User: The target is a bacterial HEPN domain-containing protein.

Target sequence: MNHLEGVRLSLDRAGVILDEARNLQNRGVWNLVVRRCQEAVELALKGALQWAGLEVPRVHDVGAVLRQHPDRFPPDFKAWIPKLASISRALRAEREISFYGDEESGLPPEMLYDADDAAEALTRATFALEKCRGLLTPP

Starting minibinder: MSARDEYKIRRKLREIEEDIVELVEYARKHAPPEEVEKVAANMELLAADVERLRRRLEERGPSEELEQEIANVRQRVEEQQIEVGR

Modelled complex:
């Protein structure tokens, strides 16, 4: 399997997870939409690191790595690294809460997320995957 | 305004504040002067985020404290937009 095929397969897996998130949105399971969006973004951005030949750390938010190596990426991707890193950090912060709820407030996850939260997470994750897929499509 | 709405608005404010700091540091380290349009575009997205949050506050009910906090963040984005344009 060549380098770009491995990256493509990783981004396709992120796409499958994102499709699952859309199915959960149709079912009104807002907190799990957010959870799946975090997983899709994590895979997409790790795929971008693989594309650039960077080590992929075993963490859920690799935005800091993107910010440290902007010159490894073409200009169209580099321009959006701050936004991609922001998306990753924001969804990482939602990862545990979207599944287990907020321990501090005692609220279950079903009461913490609504349709607007799910739609925003989907928009963020769709954007991130689109930019990462662009790495495989020459300008 | 409900406690849940206030919690979400405060969390979004914190995200925007973190984004401002990260974008300023990124621009300082990695964006030479000729890339100013790219930094400006990212700042405009942050400004749009602040405006979206202000509209959410209006829809969910007034809060003098949150209105001031949002205004402070908006001012900081505007200051950074001016700096980028220099």
């Amino acid at each position: 399997m060549n380098h770009l095929e491995g990256v493509r397969l990783s981004l396709d897996r992120a796409g499958v997870i994102l499709d699952e998130a859309r199915n959960l949105q149709n079912r009104g399971v807002w907190n799990l939409v957010v959870r799946r969006c975090q997983e899709a973004v994590e895979l997409a951005l790790k795929g971008a690191l693989q594309w650039a030949g960077l080590e992929v750390p075993r963490v859920h938010d690799v935005g800091a790595v993107l910010r440290q190596h902007p010159d490894r990426f073409p200009p169209d991707f580099k321009a959006w690294i701050p936004k991609l890193a922001s998306i990753s950090r924001a969804l990482r912060a939602e990862r545990e809460i979207s599944f287990y709820g907020d321990e501090e407030s005692g609220l279950p996850p079903e009461m913490l997320y609504d349709a607007d939260d799910a739609a925003e997470a989907l928009t963020r994750a769709t954007f991130a995957l689109e930019k990462c897929r662009g790495l495989l499509t020459p300008p | 305004m409900s406690a849940r709405d206030e919690y979400k608005i405060r969390r979004k404010l914190r995200e925007i504040e973190e984004d401002i700091v990260e974008l300023v540091e990124y621009a300082r380290k990695h964006a030479p002067p000729e890339e100013v349009e790219k930094v400006a575009a990212n700042m405009e997205l942050l400004a749009a985020d602040v405006e979206r949050l202000r509209r959410r506050l209006e829809e969910r009910g007034p809060s003098e404290e949150l209105e001031q906090e949002i205004a402070n963040v908006r001012q900081r984005v505007e200051e950074q937009q001016i700096e980028v344009g220099r």

Model: Every structure and change in binding here is predicted, not measured.

User: After K8L and E22Y in its first helix, how well does this binder bind?

Model: Probably far less well than before. Binder K8 forms salt bridges with target D114 and D117, and E22 with target R67. Without those charges, no reliable pose emerges. Lost charge pairing is a plausible cause, though neither substitution is tested alone.

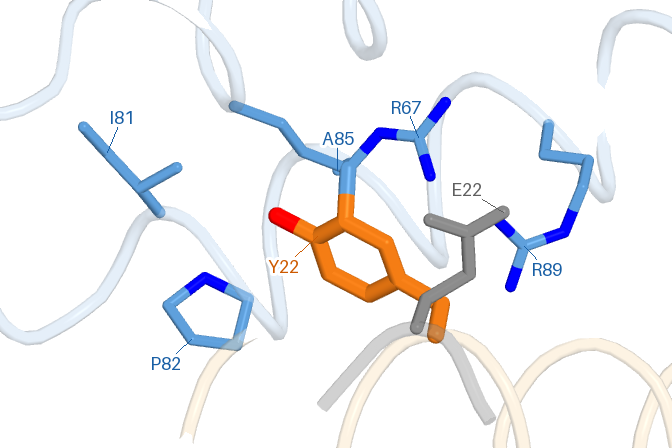
E22Y near target R67, P82 and R89, with the old side chain gray, the new one orange and target residues blue. Dashes in these pictures mark polar contacts in a single prediction; some don't hold up in repeat predictions, and the text doesn't count them.

User: Does the R11A and H30E variant bind more tightly than the working design, still the starting sequence?

Model: No, less tightly, by prediction. In helix 1, A11 gives up a salt bridge to target E94. Binder E30 trades a hydrogen bond to target R67's backbone for a salt bridge with K78, but sits near the target's negative D71, which may repel it.

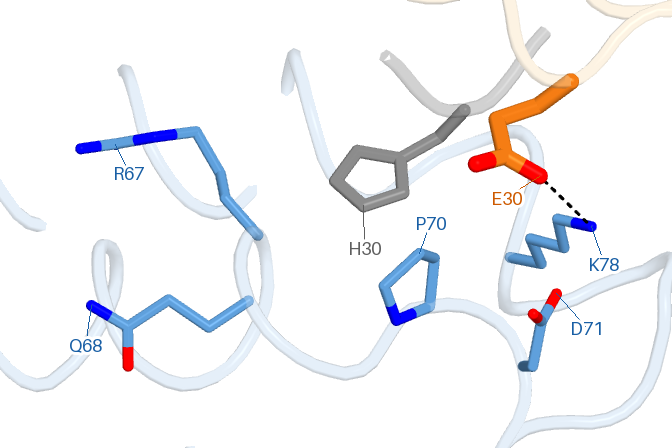
H30E beside target R67, P70, D71 and K78.

User: Is the Y26E variant likely to gain or lose predicted affinity?

Model: Likely to lose a great deal. Y26, in helix 1, rests against target R67, P70, I81 and P82 and hydrogen-bonds to K78's backbone. Glutamate yields no dependable pose, suggesting this patch prefers a broad ring to a charge.

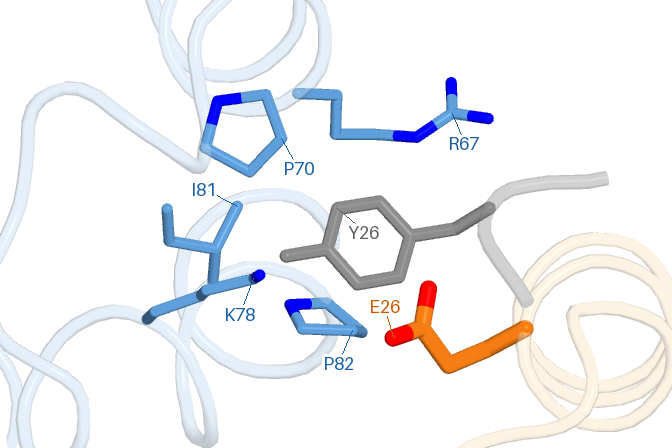
Y26E among target R67, P70, K78, I81 and P82.

User: Does K12H help or hurt?

Model: It is predicted to hurt. The helix 1 lysine pairs with target E120, despite lying near positive R124. Histidine, shorter and mostly neutral, only grazes both, so the lost salt bridge probably outweighs any relief from repulsion.

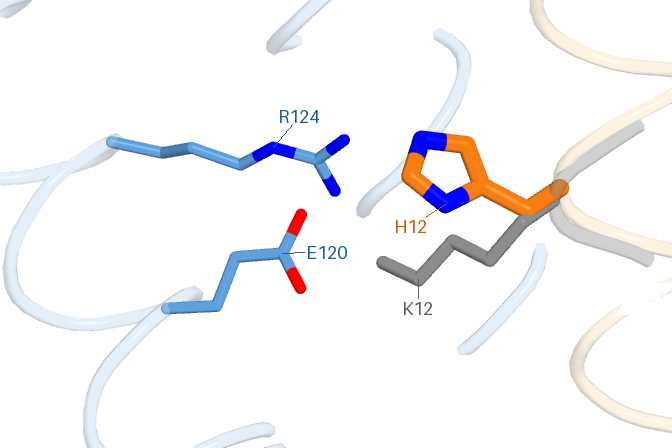
K12H with target E120 and R124.

User: Does D19M strengthen or weaken the complex?

Model: It greatly weakens the modelled complex. Midway along helix 1, D19 hydrogen-bonds to target S86 and forms a salt bridge with R89. Methionine can replace neither interaction, and the binder's placement becomes uncertain.

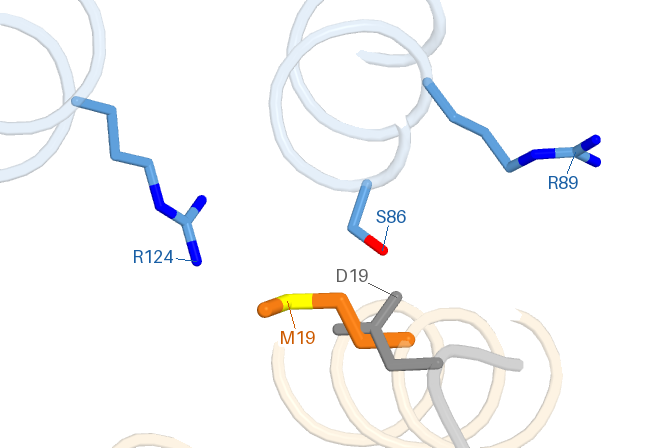
D19M near target S86, R89 and R124.

User: Does D19Q with Y26E retain, exceed or fall short of the working design's binding?

Model: It is predicted to fall far short, with no trustworthy pose. Binder Q19 stays polar but lacks the charge that paired with target R89. Y26E is already very damaging alone, so this round says little about glutamine.

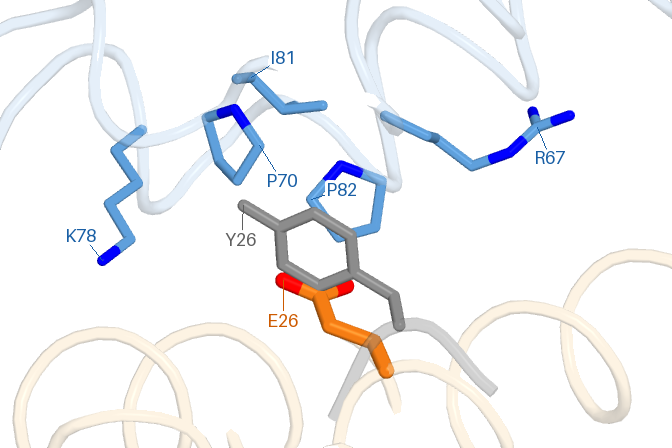
Y26E, with the variant laid onto the earlier design's pose, near target R67, P70 and P82.

User: After R4Y and E18R, how well does the binder bind?

Model: Probably better than before, and both enter the working design. Early in helix 1, Y4 replaces a hydrogen bond to target M111's backbone with packing against L112. Binder R18 lies against target R89, putting like charges where a salt bridge was. The nonpolar contact may drive the gain, but the effects aren't separated.

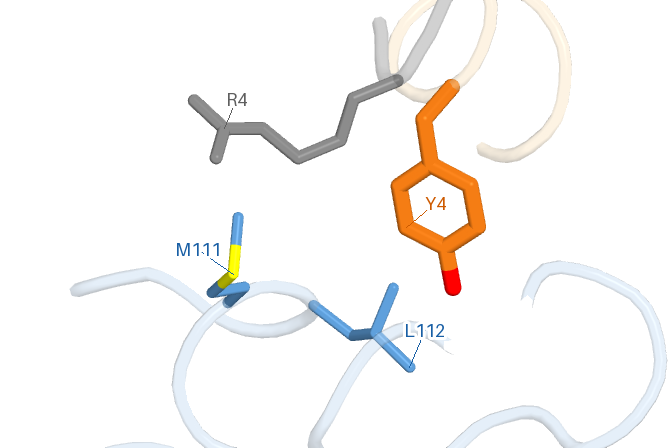
R4Y beside target M111 and L112.

User: Does the H30V variant bind more tightly than this working design?

Model: No, it is expected to bind less tightly. Binder H30 contacts target P70 and makes a backbone hydrogen bond with K78; valine merely leans on K78. Binder Y26 also loses target P70 and I81, so histidine may help seat this end of the helix.

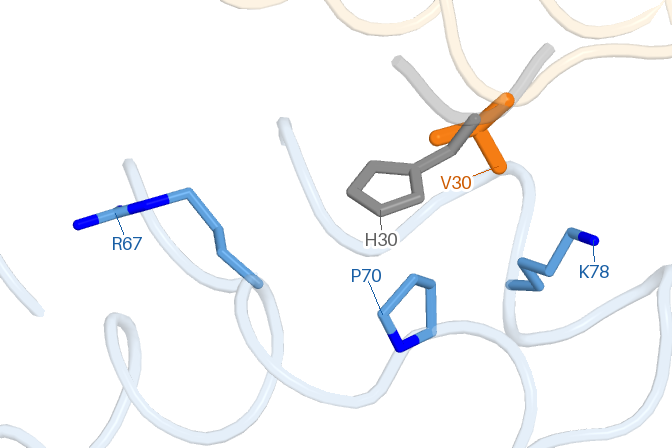
H30V with target R67, P70 and K78.

User: With N42Q, in helix 2, is the binder predicted to gain or lose affinity?

Model: It is predicted to gain affinity, so the substitution is kept. Both amides hydrogen-bond to target A79's backbone and touch W80, while some polar contacts disappear elsewhere. Glutamine's reach may fit better, but the contacts don't explain the gain.

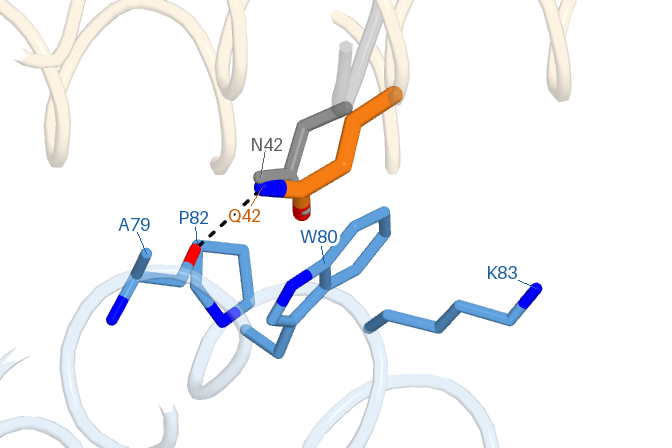
N42Q near target A79, W80 and K83.

User: Do R18W and Q42V together help or hurt?

Model: They hurt badly in the prediction. Binder W18 still meets target R89, and V42 still meets target W80, but valine's side chain cannot hydrogen-bond to A79. That loss is a plausible cause, though the bulky tryptophan may contribute.

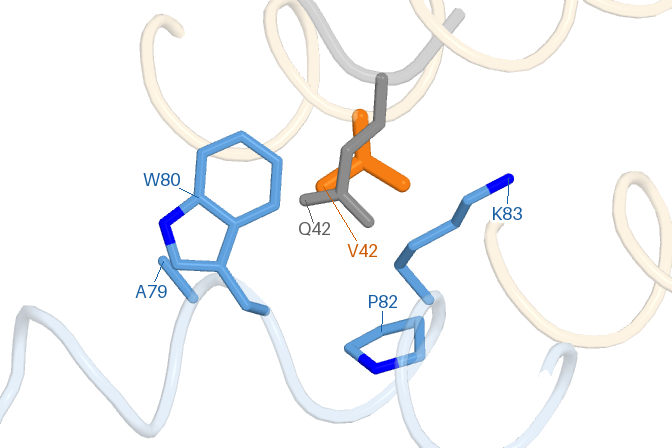
Q42V near target A79, W80 and K83.

User: Does R11H strengthen or weaken the complex?

Model: Probably neither, and the working design keeps R11. Histidine makes no lasting target contact, so the salt bridge to target E94 looks dispensable here.

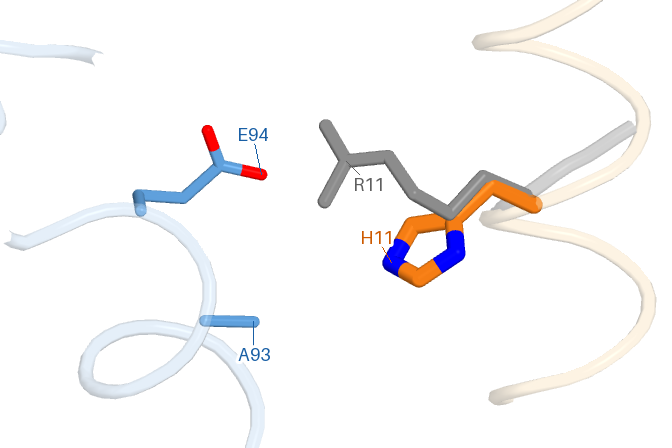
R11H beside target A93 and E94.

User: Does L23H retain, exceed or fall short of the working design's binding?

Model: Its computed binding falls far short. Both residues sit against target P82 from helix 1, so the contacts alone don't explain it. A polar ring may suit that nonpolar surface poorly.

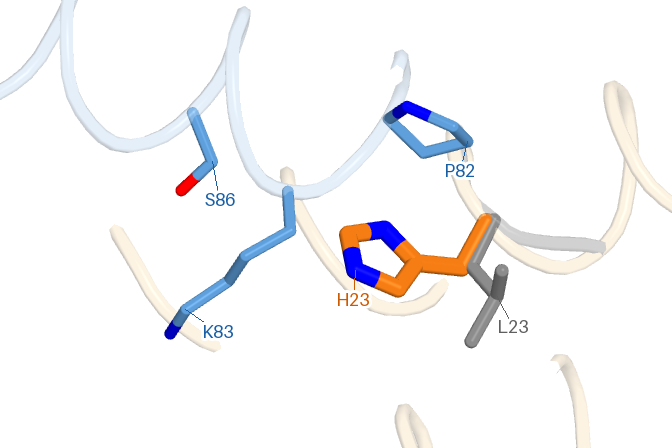
L23H with target P82, K83 and S86.

User: After E35D and L45M in helix 2, how well does it bind?

Model: Probably better than before; both carry forward. Binder position 35 only brushes the target either way. M45 keeps leucine's contacts with target W80 and K83, and binder K38 now reaches W80 too. Flexible methionine may fit better, though neither substitution is isolated.

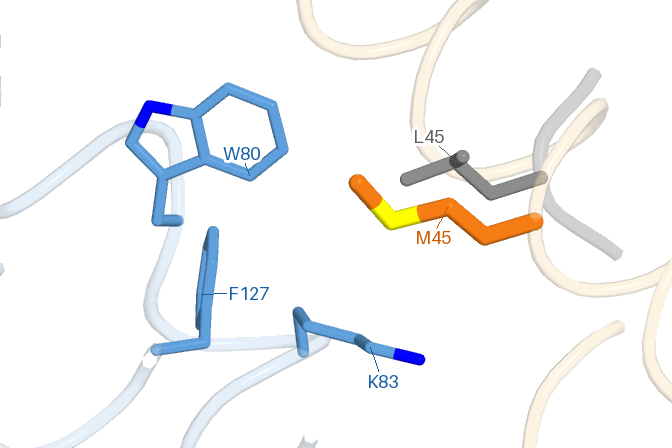
L45M near target W80, K83 and F127.

User: Does the Y4L and H30V variant bind more tightly than the working design?

Model: No, less tightly, as modelled. Binder L4 keeps contact with target L112, while V30 touches target P70 but loses the backbone hydrogen bond with K78. H30V is unfavorable alone, so leucine need not be responsible.

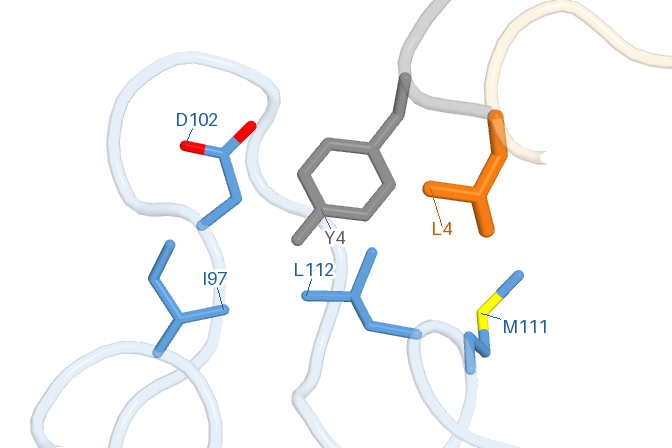
Y4L near target I97, M111 and L112.

User: Is the R11P and R56T variant likely to gain or lose predicted affinity?

Model: Likely to lose it. Salt bridges vanish between binder R11 and target E94, and between R56, in helix 2, and target D117. Neither replacement holds a contact. Since R11H is tolerated, helix strain from proline or the loss of R56 seems the likelier cause.

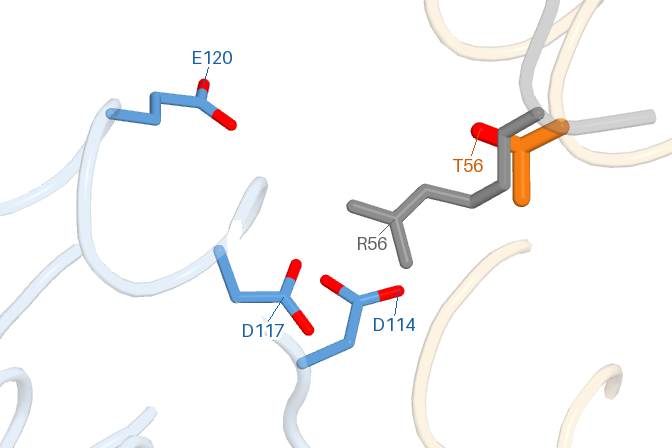
R56T with target D114, D117 and E120.

User: Do Y4M and Q42M help or hurt?

Model: They are expected to hurt severely. Binder M4 still touches target L112. M42 rests on target W80 and P82 but lacks glutamine's hydrogen bonds, now to the backbones of A79 and K83. This again suggests the amide matters, without isolating it.

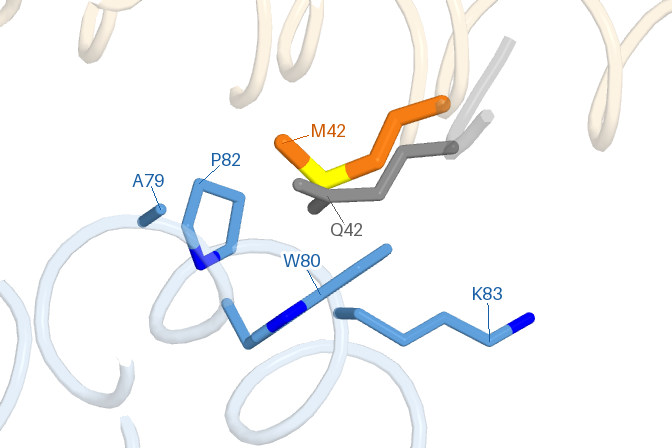
Q42M among target A79, W80, P82 and K83.

User: Do Y4I and R11H strengthen or weaken the complex?

Model: They weaken the predicted complex. Binder I4 contacts target L107 as well as L112, while H11 loses target E94 and only skims A93. R11H alone is neutral in an earlier design, which points toward isoleucine, perhaps because its branched shape suits the helix less.

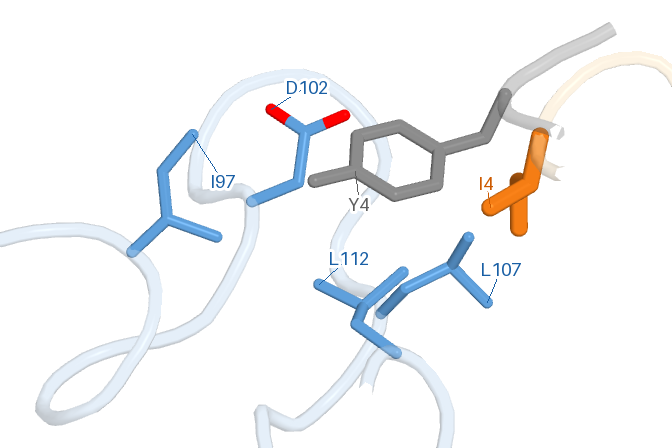
Y4I near target I97, L107 and L112.

User: Does R18L retain, exceed or fall short of the working design's binding?

Model: It probably retains it, and R18 stays. Leucine lies against target R89 without the like charge, suggesting that repulsion there costs little.

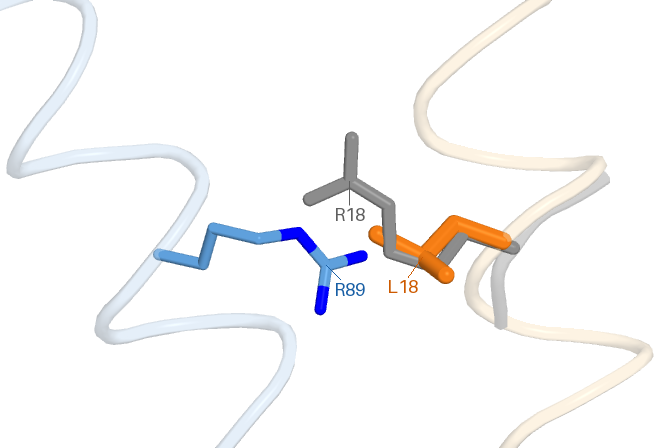
R18L beside target R89.

User: After D35G and R60K, how well does it bind?

Model: Probably about as well as before, so neither is adopted. Both helix 2 positions disengage, ending a faint contact with target A79 and a salt bridge with target D114. The pose shifts and binder Y4 gains hydrogen bonds to D114, which may compensate.

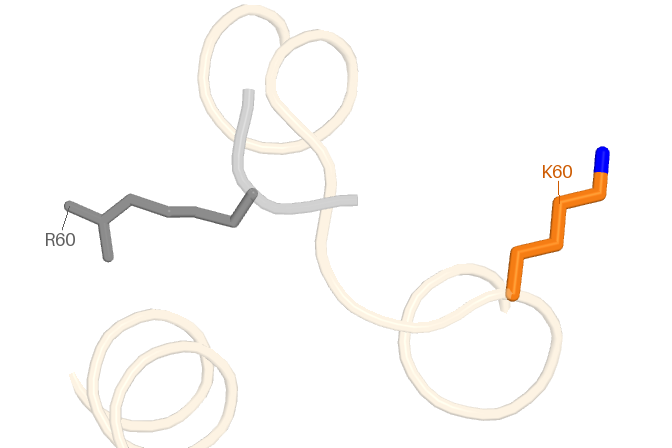
R60K, with the old binder laid onto the new pose and no target residue close enough to draw.

User: Which design is best overall, and what does this target want?

Model: The best carries R4Y, E18R, E35D, N42Q and L45M, and is predicted to bind far better than the start, with a confidently modelled interface.

Final sequence: MSAYDEYKIRRKLREIERDIVELVEYARKHAPPEDVEKVAAQMEMLAADVERLRRRLEERGPSEELEQEIANVRQRVEEQQIEVGR

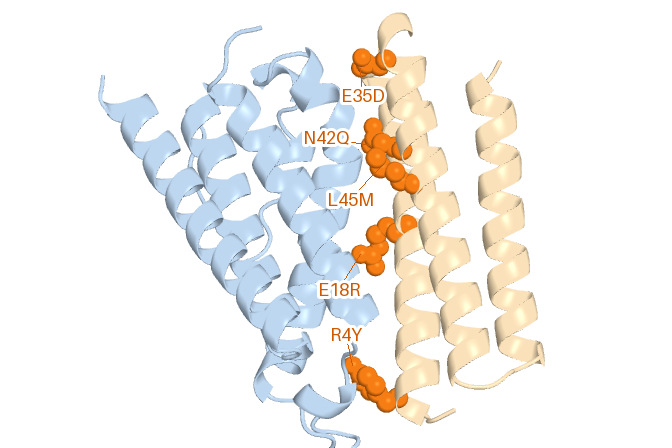
The final complex, target pale blue and binder pale orange, with side chains that differ from the start as orange spheres.

On the binder's first helix, the predictions favor nonpolar L23 and aromatic Y26 against target P82, with H30 beside target P70 and K78. They favor acidic D19 facing target S86 and R89, and basic K12 facing target E120. Paired substitutions give less direct support for basic K8 and R56 near target D117, acidic E22 near target R67, and aromatic Y4 on target L112.

On the second helix, the predictions favor a glutamine amide at 42 that reaches the target backbone at A79 and K83, and possibly flexible M45 against target W80. Binder positions 11, 18, 35 and 60 tolerate some change.

The predictions argue against removing the charge at binder position 12 or 19, or placing histidine at 23, glutamate at 26 or valine at 30. Nonpolar residues at 42 are probably best avoided too.